# Designing a nanobody against a bacterial acyl carrier protein

The target is a bacterial acyl carrier protein, a small helical protein that holds growing acyl chains during biosynthesis.

Target sequence: MSDSFENEMRDLVSDITEVPADKLIPEADFIDDLDVDSLKAIEIVAAVEKKYRVVIPEEDIPKLRNLAEITSYVNKLRQN

Starting nanobody: QVQLQESGGGLVQAGGSLRLSCAASGTISAILSAGWYRQAPGKERELVAGITFSGRTNYADSVKGRFTISRDNAKNTVYLQMNSLKPEDTAVYYCAVTIFNWGAPRPINEYWGQGTQVTVSS

Predicted structure:
């Protein structure tokens, strides 16, 4: 997986959540580990849709709990 | 449990305006998507306006330019601003929302309001 794309995603998530980028460990759960507000977690998904011009199905949102999951998911969407 | 409170319907003259509100309360992490539907006597229920979790909107052709759907995530509330109302807009209007709850065994569920009557007189 490209570190460049993951770093882009880390910066996006950091801006929305105000979690410092160095605390955004790829497998850290946004809500359980990083105390991100649940509305902020949905805002991440919304911002990703806008930035990368993808549509994220609602049923997939519960799967997107950490930086690694979002990064992998968006990569898959962009290749379809 | 989630409850929906619809408000803002009623009787209005043609050319007038109404603002419908749909407030969700209960156990809610977020509203993902929402829509307003309407059903006139003798007709099938139709989608009037929808809004996604990212704010993308869609409208029935018959209401484009006159109706605006919006949301206030802090209040878990969805609105339908209805301008330039016509007698053909007379219907029962229903709010429908898709609610997300983190950690729930079934995290995504759909809820419907009871409906509110909108009557547009000529």
């Amino acid at each position: 997986m490209s570190d460049s794309f993951e770093n882009e995603m880390r910066d996006l998530v950091s801006d929305i959540t105000e979690v410092p980028a160095d605390k955004l460990i790829p497998e850290a759960d946004f809500i359980d580990d990083l105390d991100v507000d649940s509305l902020k977690a949905i805002e991440i998904v919304a911002a990703v849709e806008k930035k990368y011009r993808v549509v994220i199905p609602e049923e997939d949102i519960p799967k997107l709990r950490n930086l690694a999951e979002i990064t992998s998911y968006v990569n898959k969407l962009r290749q379809n | 449990q989630v409850q929906l409170q619809e408000s803002g319907g009623g009787l209005v003259q043609a050319g007038g305006s109404l603002r419908l509100s749909c407030a969700a309360s209960g156990t809610i992490s977020a509203i993902l998507s929402a829509g307003w539907y309407r059903q006139a006597p003798g007709k099938e229920r139709e989608l009037v306006a929808g809004i996604t979790f990212s704010g993308r909107t869609n409208y029935a052709d018959s209401v484009k330019g006159r109706f605006t759907i919006s949301r206030d995530n802090a209040k878990n509330t969805v609105y339908l601003q209805m301008n330039s109302l016509k007698p053909e807009d007379t219907a029962v209007y229903y709010c429908a929302v898709t609610i997300f709850n983190w950690g729930a065994p079934r995290p995504i569920n759909e809820y419907w309001g009871q409906g509110t009557q909108v009557t547009v007189s000529s």

The site is mostly helical. Its nonpolar side chains, including Ile31, Ile42, Ile61 and Pro62, lie alongside Ser38 and the acidic Glu49 and Glu58. Numbering runs sequentially along each chain, without an antibody scheme. Every structure and binding effect described here is a computed prediction rather than a measurement.

The starting nanobody is the first lead, and all changes are made to the binder.

## 1. R56Y/F100K

With R56Y/F100K, the design is expected to be a much weaker binder. In the current lead, binder Arg56 in CDR2 forms a salt bridge with target Glu49, and Phe100 in CDR3 rests on target Ile42 and Pro62. The changes remove that charge pair and put a charge at a nonpolar contact. No reliable pose emerges, so neither can be singled out.

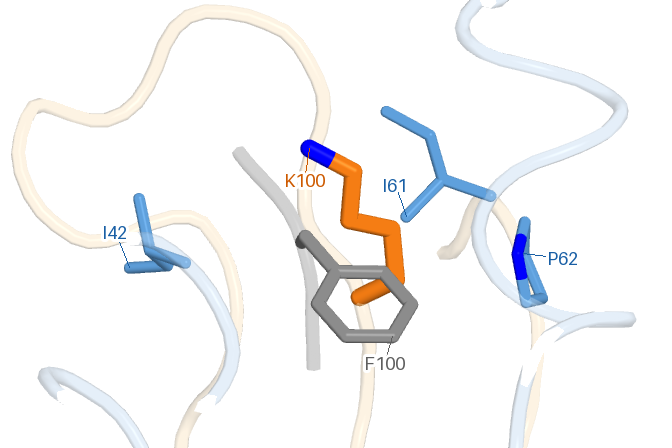
F100K near target Ile42, Ile61 and Pro62, with the old side chain gray, the new one orange and target residues blue. Each close-up shows one of several predicted models, with close polar atoms joined by dashes; a bond that most other predictions lack is treated as absent in the text.

## 2. F53S/W102G

F53S/W102G comes out far behind in the prediction, without a dependable pose. Binder Phe53 in CDR2 had covered a patch including target Ile42, Val45 and Ile61, while Trp102 in CDR3 lay against target Ile31, Ser38, Ala41 and Arg65. Losing both aromatic rings probably sacrifices buried surface, though their separate shares are unknown.

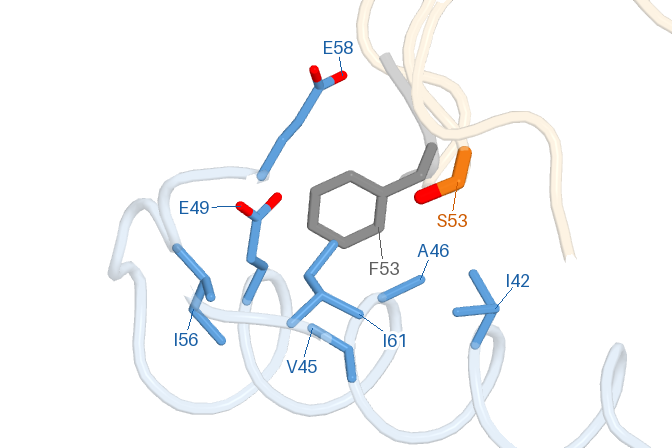
F53S laid onto the lead's pose, near target Ile42, Val45, Ala46 and Ile61.

## 3. S29A/L32P/T98N/F100S

The prediction puts S29A/L32P/T98N/F100S far behind, and its placement is uncertain. Binder Ser29 and Thr98 only graze the target in the lead, but Leu32 in CDR1 and Phe100 both press on target Ile42. Proline may distort CDR1, and serine offers little to a nonpolar surface.

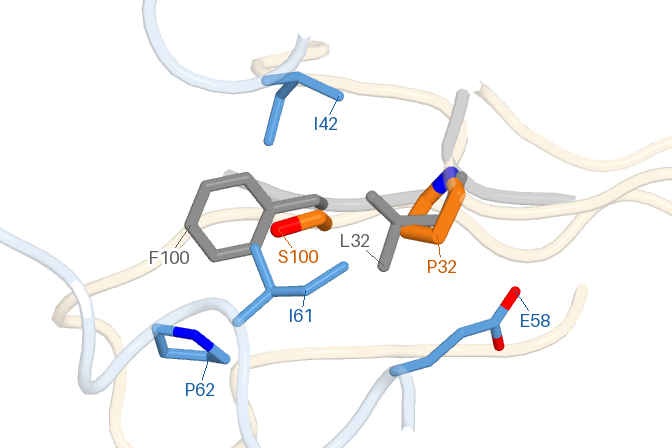
L32P and F100S laid onto the lead's pose, with target Ile42, Glu58, Ile61 and Pro62.

## 4. A30F/S33Y/T98N/W102L

A30F/S33Y/T98N/W102L is also expected to be a far weaker binder. In the lead's CDR1, Ala30 sits against target Ile42 and Ser33 hydrogen-bonds to target Glu58. Large rings could crowd both spots, while leucine covers less than Trp102 does. With no trustworthy pose, these remain inferences.

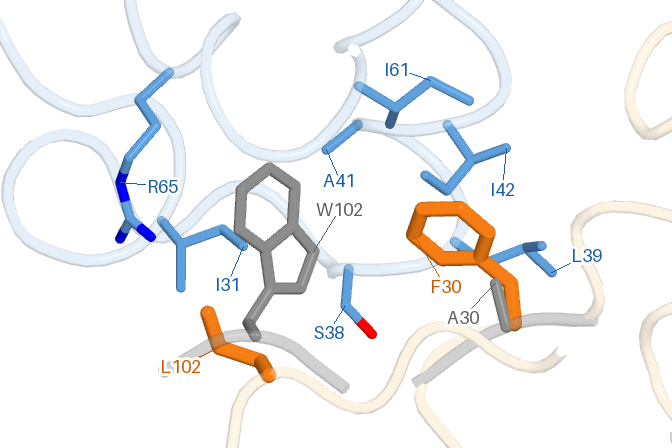
W102L and A30F laid onto the lead's pose, near target Ile31, Ser38, Ile42 and Arg65.

## 5. S33K/R56M

S33K/R56M falls behind in the prediction. Binder Ser33 loses the hydroxyl that bonds to target Glu58, and methionine cannot replace Arg56's salt bridge to target Glu49. Lysine might seem suited to a glutamate, but no convincing pose shows such a pairing.

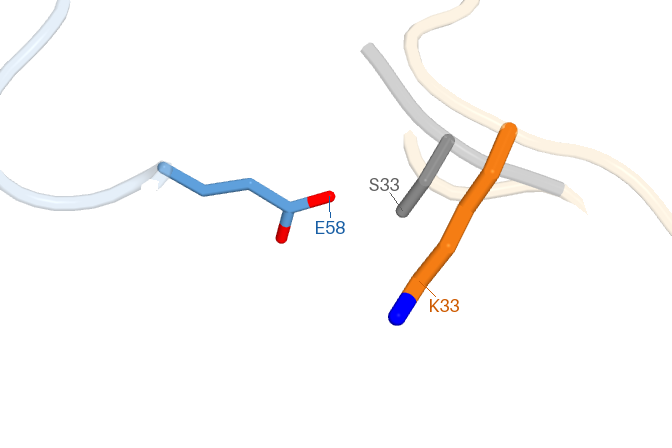
S33K beside target Glu58.

## 6. R56M/F100E

For R56M/F100E, the expectation is a weaker binder, again without a settled pose. The bridge to target Glu49 is removed, and an acid replaces the binder ring resting on target Ile42 and Pro62. Negative charge plausibly suits neither that patch nor the acidic surroundings.

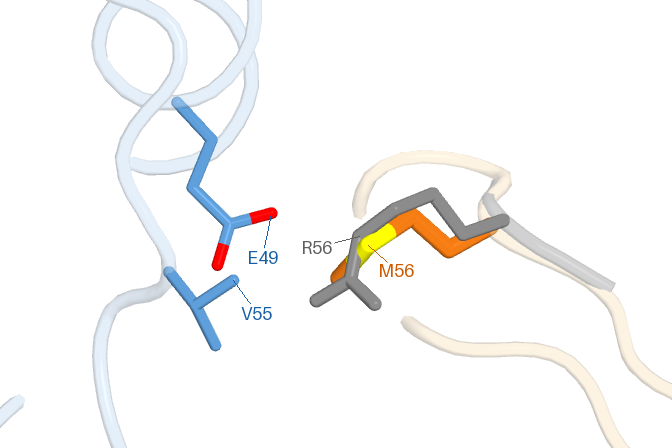
R56M laid onto the lead's pose, with target Glu49 and Val55.

## 7. T52R/R56Y

T52R/R56Y comes out far ahead in the prediction. In CDR2, Thr52 had no steady contact, whereas Arg52 takes over the salt bridge to target Glu49 and hydrogen-bonds to the backbone of target Ile56. Tyr56 has no steady partner in this model. Binder Ser54 loses its bond to Glu49, while Phe100 gains contact with target Ser38 and Ala41.

R56Y also appeared in design 1, so the relocated arginine, holding both an acid and the backbone, is the likelier source of the gain. Both changes are kept in the new lead.

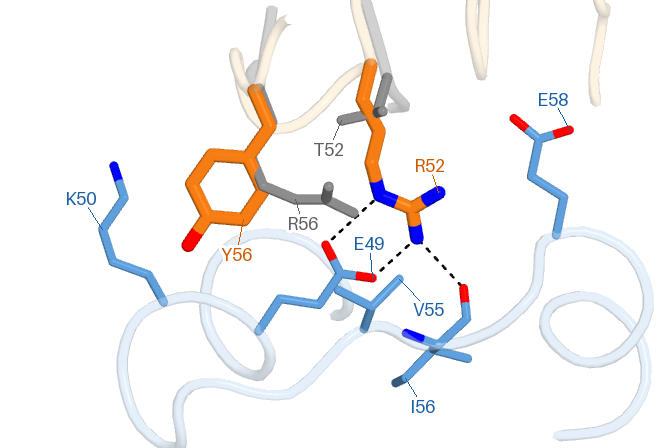
T52R and R56Y with target Glu49, Lys50, Val55, Ile56 and Glu58.

## 8. I31F/I108T

I31F/I108T is expected to be a weaker binder than the current lead. Binder position 31 only brushes target Ile42 with either side chain. In CDR3, Ile108 had packed against target Pro62, which the smaller, polar threonine hardly reaches. Binder Phe53 also slips off target Val45 and Ile61. Reduced nonpolar packing may outweigh new contacts, such as Ser54's restored bond to target Glu49.

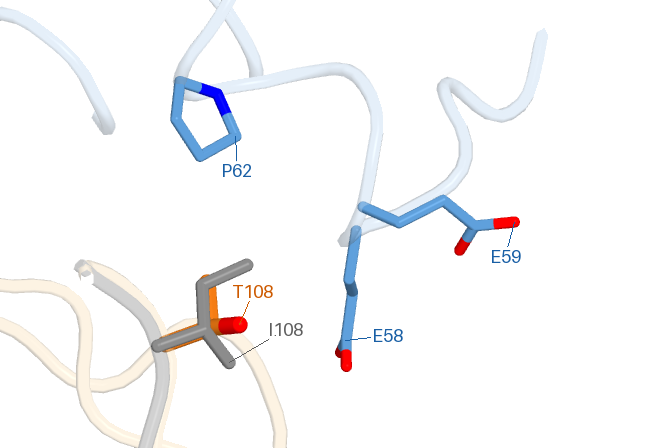
I108T with target Glu58, Glu59 and Pro62.

## 9. R52T/I108G

With R52T/I108G, the design drops far behind in the prediction and has no reliable pose. Restoring Thr52 removes the arginine's links to target Glu49 and Ile56, and this time no Arg56 remains to compensate. Glycine also leaves no side chain at 108 to meet target Pro62. Either loss could matter.

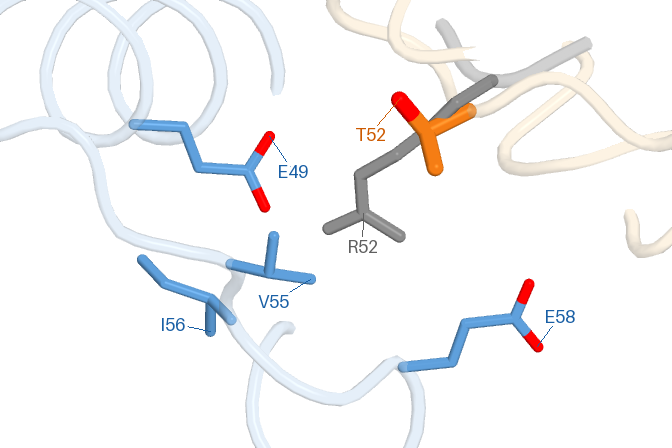
R52T with target Glu49, Val55, Ile56 and Glu58.

## 10. T98K/F100L

T98K/F100L is expected to be a stronger binder. Thr98 in CDR3 only skimmed target Glu58, but the longer, positive Lys98 forms a salt bridge with it. Leu100 keeps the phenylalanine's contacts with target Ser38 and Pro62 while giving up Ala41, Ile42 and Ile61, and binder Trp102 gains packing on Ser38. The charge pair may more than repay the smaller footprint. This design becomes the current lead.

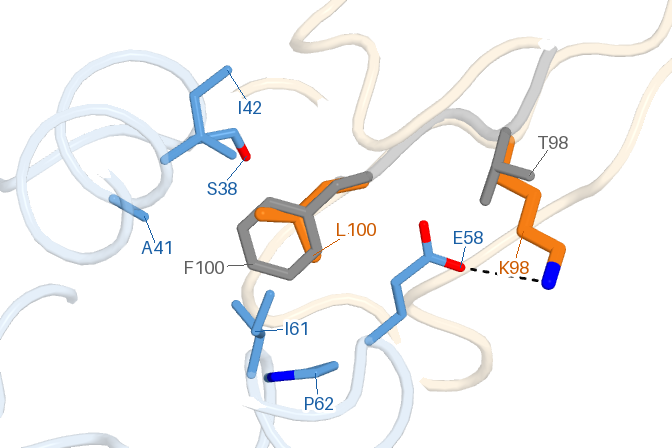
F100L and T98K with target Ser38, Ile42, Glu58 and Pro62.

## 11. R52Y/L100I

The prediction places R52Y/L100I behind the current lead. Tyr52 merely grazes target Glu58, abandoning the arginine's bonds to target Glu49 and Ile56. Ile100, branched closer to the backbone, meets target Ile42 instead of Ser38 and Pro62. The lost polar links are a plausible cause, although the altered packing may contribute.

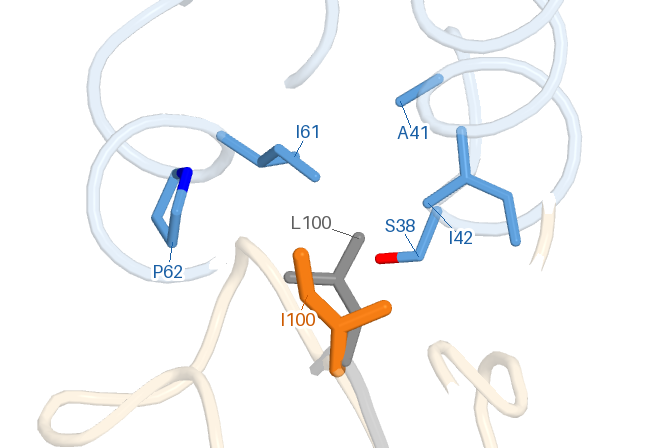
L100I with target Ser38, Ala41, Ile42, Ile61 and Pro62.

## 12. A34M/F53A/R106D/I108F

A34M/F53A/R106D/I108F comes out ahead in the prediction. Phe108 extends the isoleucine's contact with target Pro62 to Glu59. Ala53 gives up most of the phenylalanine's packing, yet neighboring Arg52 gains a salt bridge to target Glu58 and contact with Val55, and binder Leu32 settles on target Ile42. Perhaps removing the ring lets CDR2 reseat.

Binder positions 34 and 106 have no steady contact before or after, so contacts cannot explain any part they play. All four changes carry into the new lead.

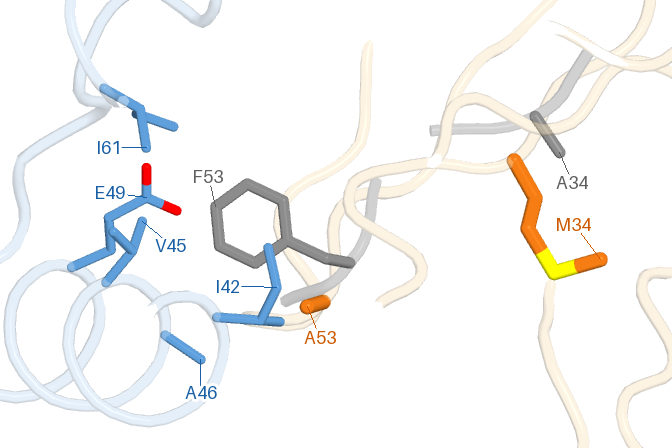
F53A and A34M with target Ile42, Val45, Ala46, Glu49 and Ile61.

## 13. I31F/L32Q

I31F/L32Q is expected to be a much weaker binder. Binder position 31 again stays marginal. Leu32 had lain against target Ile42 and Glu58, whereas Gln32 shifts to target Ile61, and binder Tyr56 loses contact with target Arg53. A polar amide probably covers this nonpolar patch poorly, but I31F, also present in design 8, may share responsibility.

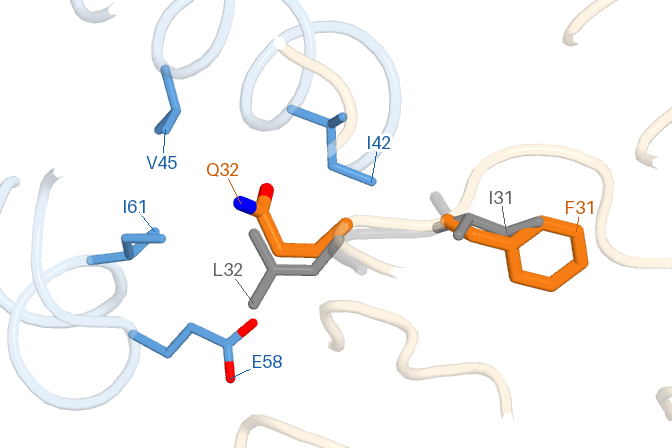
L32Q and I31F with target Ile42, Val45, Glu58 and Ile61.

## 14. S33D/Y56F/L100G/P107A

S33D/Y56F/L100G/P107A trails far behind in the prediction. Asp33 loses serine's hydrogen bond to target Glu58 and may be repelled by it. Gly100 loses the packing on target Ser38 and Ile42 and the backbone bond to Ser38 that Leu100 makes in this lead. Ala107 in CDR3 lets go of target Pro62. Phe56 preserves the tyrosine's present contacts with target Glu49, Arg53 and Val55, making it the least likely cause.

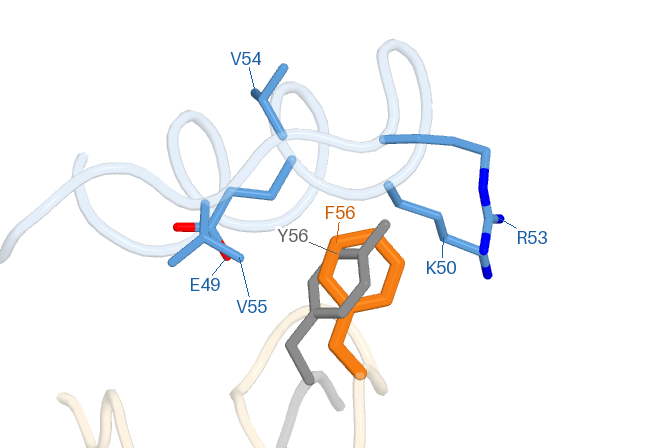
Y56F with target Glu49, Lys50, Arg53, Val54 and Val55.

## 15. A30V/L32V/G103P/F108M

For A30V/L32V/G103P/F108M, a far weaker binder is expected. Locally, little is lost: Val30 adds target Leu39, Val32 keeps leucine's partners, Pro103 packs on target Ile31 where glycine hardly touched, and Met108 retains target Pro62 but not Glu59. However, binder Trp102 pulls away from target Phe30 and Val36. The adjacent proline may restrict CDR3 and unseat the tryptophan, though no design tests it alone.

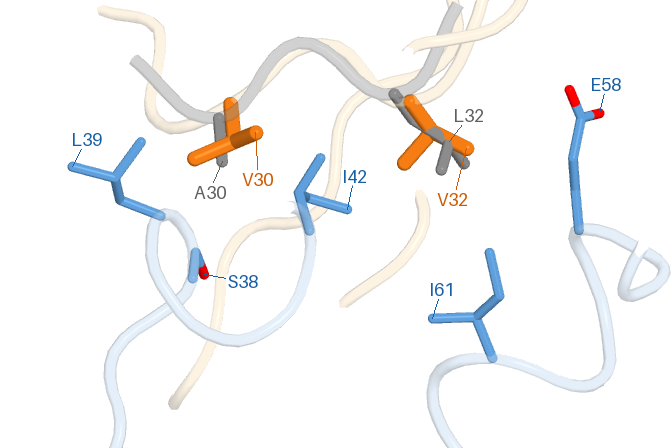
L32V and A30V with target Ser38, Leu39, Ile42, Glu58 and Ile61.

## 16. R52Y/Y56G/W102I/G103F

R52Y/Y56G/W102I/G103F lands far behind in the prediction, with no credible pose. It removes binder Arg52's salt bridges, Tyr56's packing and the flexibility of Gly103. It also replaces Trp102, which in the lead nestles among target Phe30, Ile31, Val36 and Ala41 and hydrogen-bonds to the backbone of target Pro62. Isoleucine probably cannot fill that space, but so many losses prevent assigning blame.

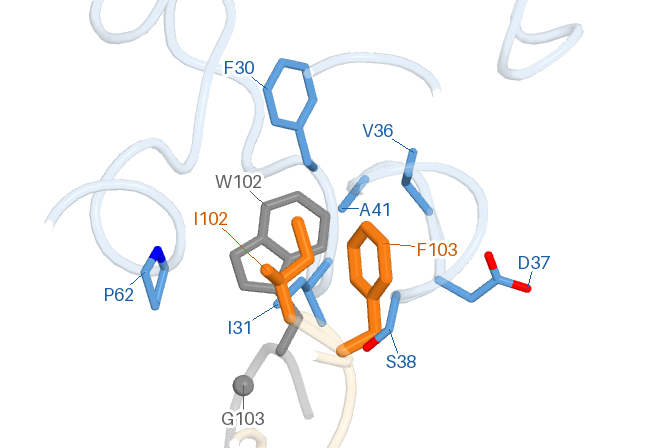
W102I and G103F laid onto the lead's pose, near target Phe30, Ile31, Val36 and Pro62.

## 17. S54I/Y56M

With S54I/Y56M, the design is expected to be a much weaker binder. Ile54 in CDR2 adds contact with target Lys50 but cannot make serine's hydrogen bond to target Glu49. Met56 keeps only target Val55 among the tyrosine's partners, and binder Arg52 loses Val55 and its bridge to target Glu58. Positions 54 and 56 may therefore help support the arginine.

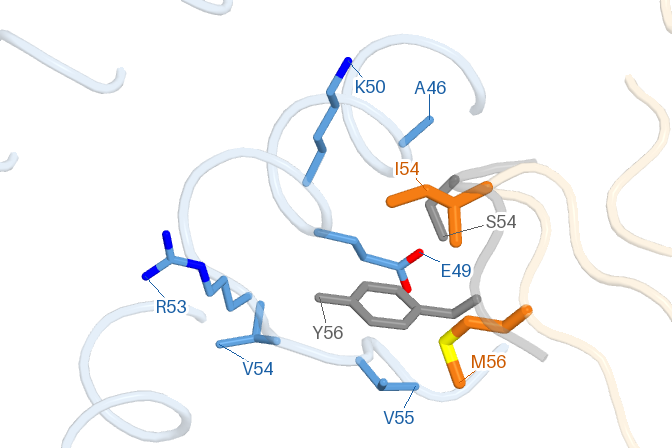
S54I and Y56M with target Ala46, Glu49, Lys50, Arg53 and Val55.

## What this target wants

Design 12 is the best overall. It carries A34M/T52R/F53A/R56Y/T98K/F100L/R106D/I108F, has a confidently modelled interface and comes out far ahead of the start in the prediction.

Final sequence: QVQLQESGGGLVQAGGSLRLSCAASGTISAILSMGWYRQAPGKERELVAGIRASGYTNYADSVKGRFTISRDNAKNTVYLQMNSLKPEDTAVYYCAVKILNWGAPDPFNEYWGQGTQVTVSS

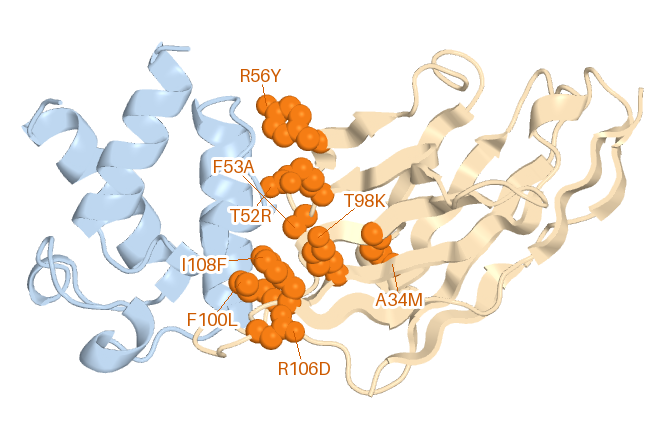
The final complex, with the target pale blue, the binder pale orange and side chains that differ from the start as orange spheres.

Because changes always came in groups, the lessons for individual positions are inferences. The predictions favor positive charge facing the target's acids: binder Arg52 reaches Glu49, Glu58 and the Ile56 backbone, and Lys98 pairs with Glu58. Small hydroxyl side chains at binder positions 33 and 54 complete this network, flanked by an aromatic ring at 56.

Elsewhere, the predictions favor fitted nonpolar side chains. Binder Trp102 fills the space by target Phe30, Ile31 and Val36, with a flexible Gly103 beside it. Leu32 and Leu100 cover target Ile42, while Pro107 and Phe108 meet target Pro62. Bulk is not needed everywhere, since alanine serves at binder position 53.

The predictions argue against replacing binder Arg52 or Trp102, placing polar or charged side chains at 32 or 100, shrinking 108, or presenting an acid to target Glu58.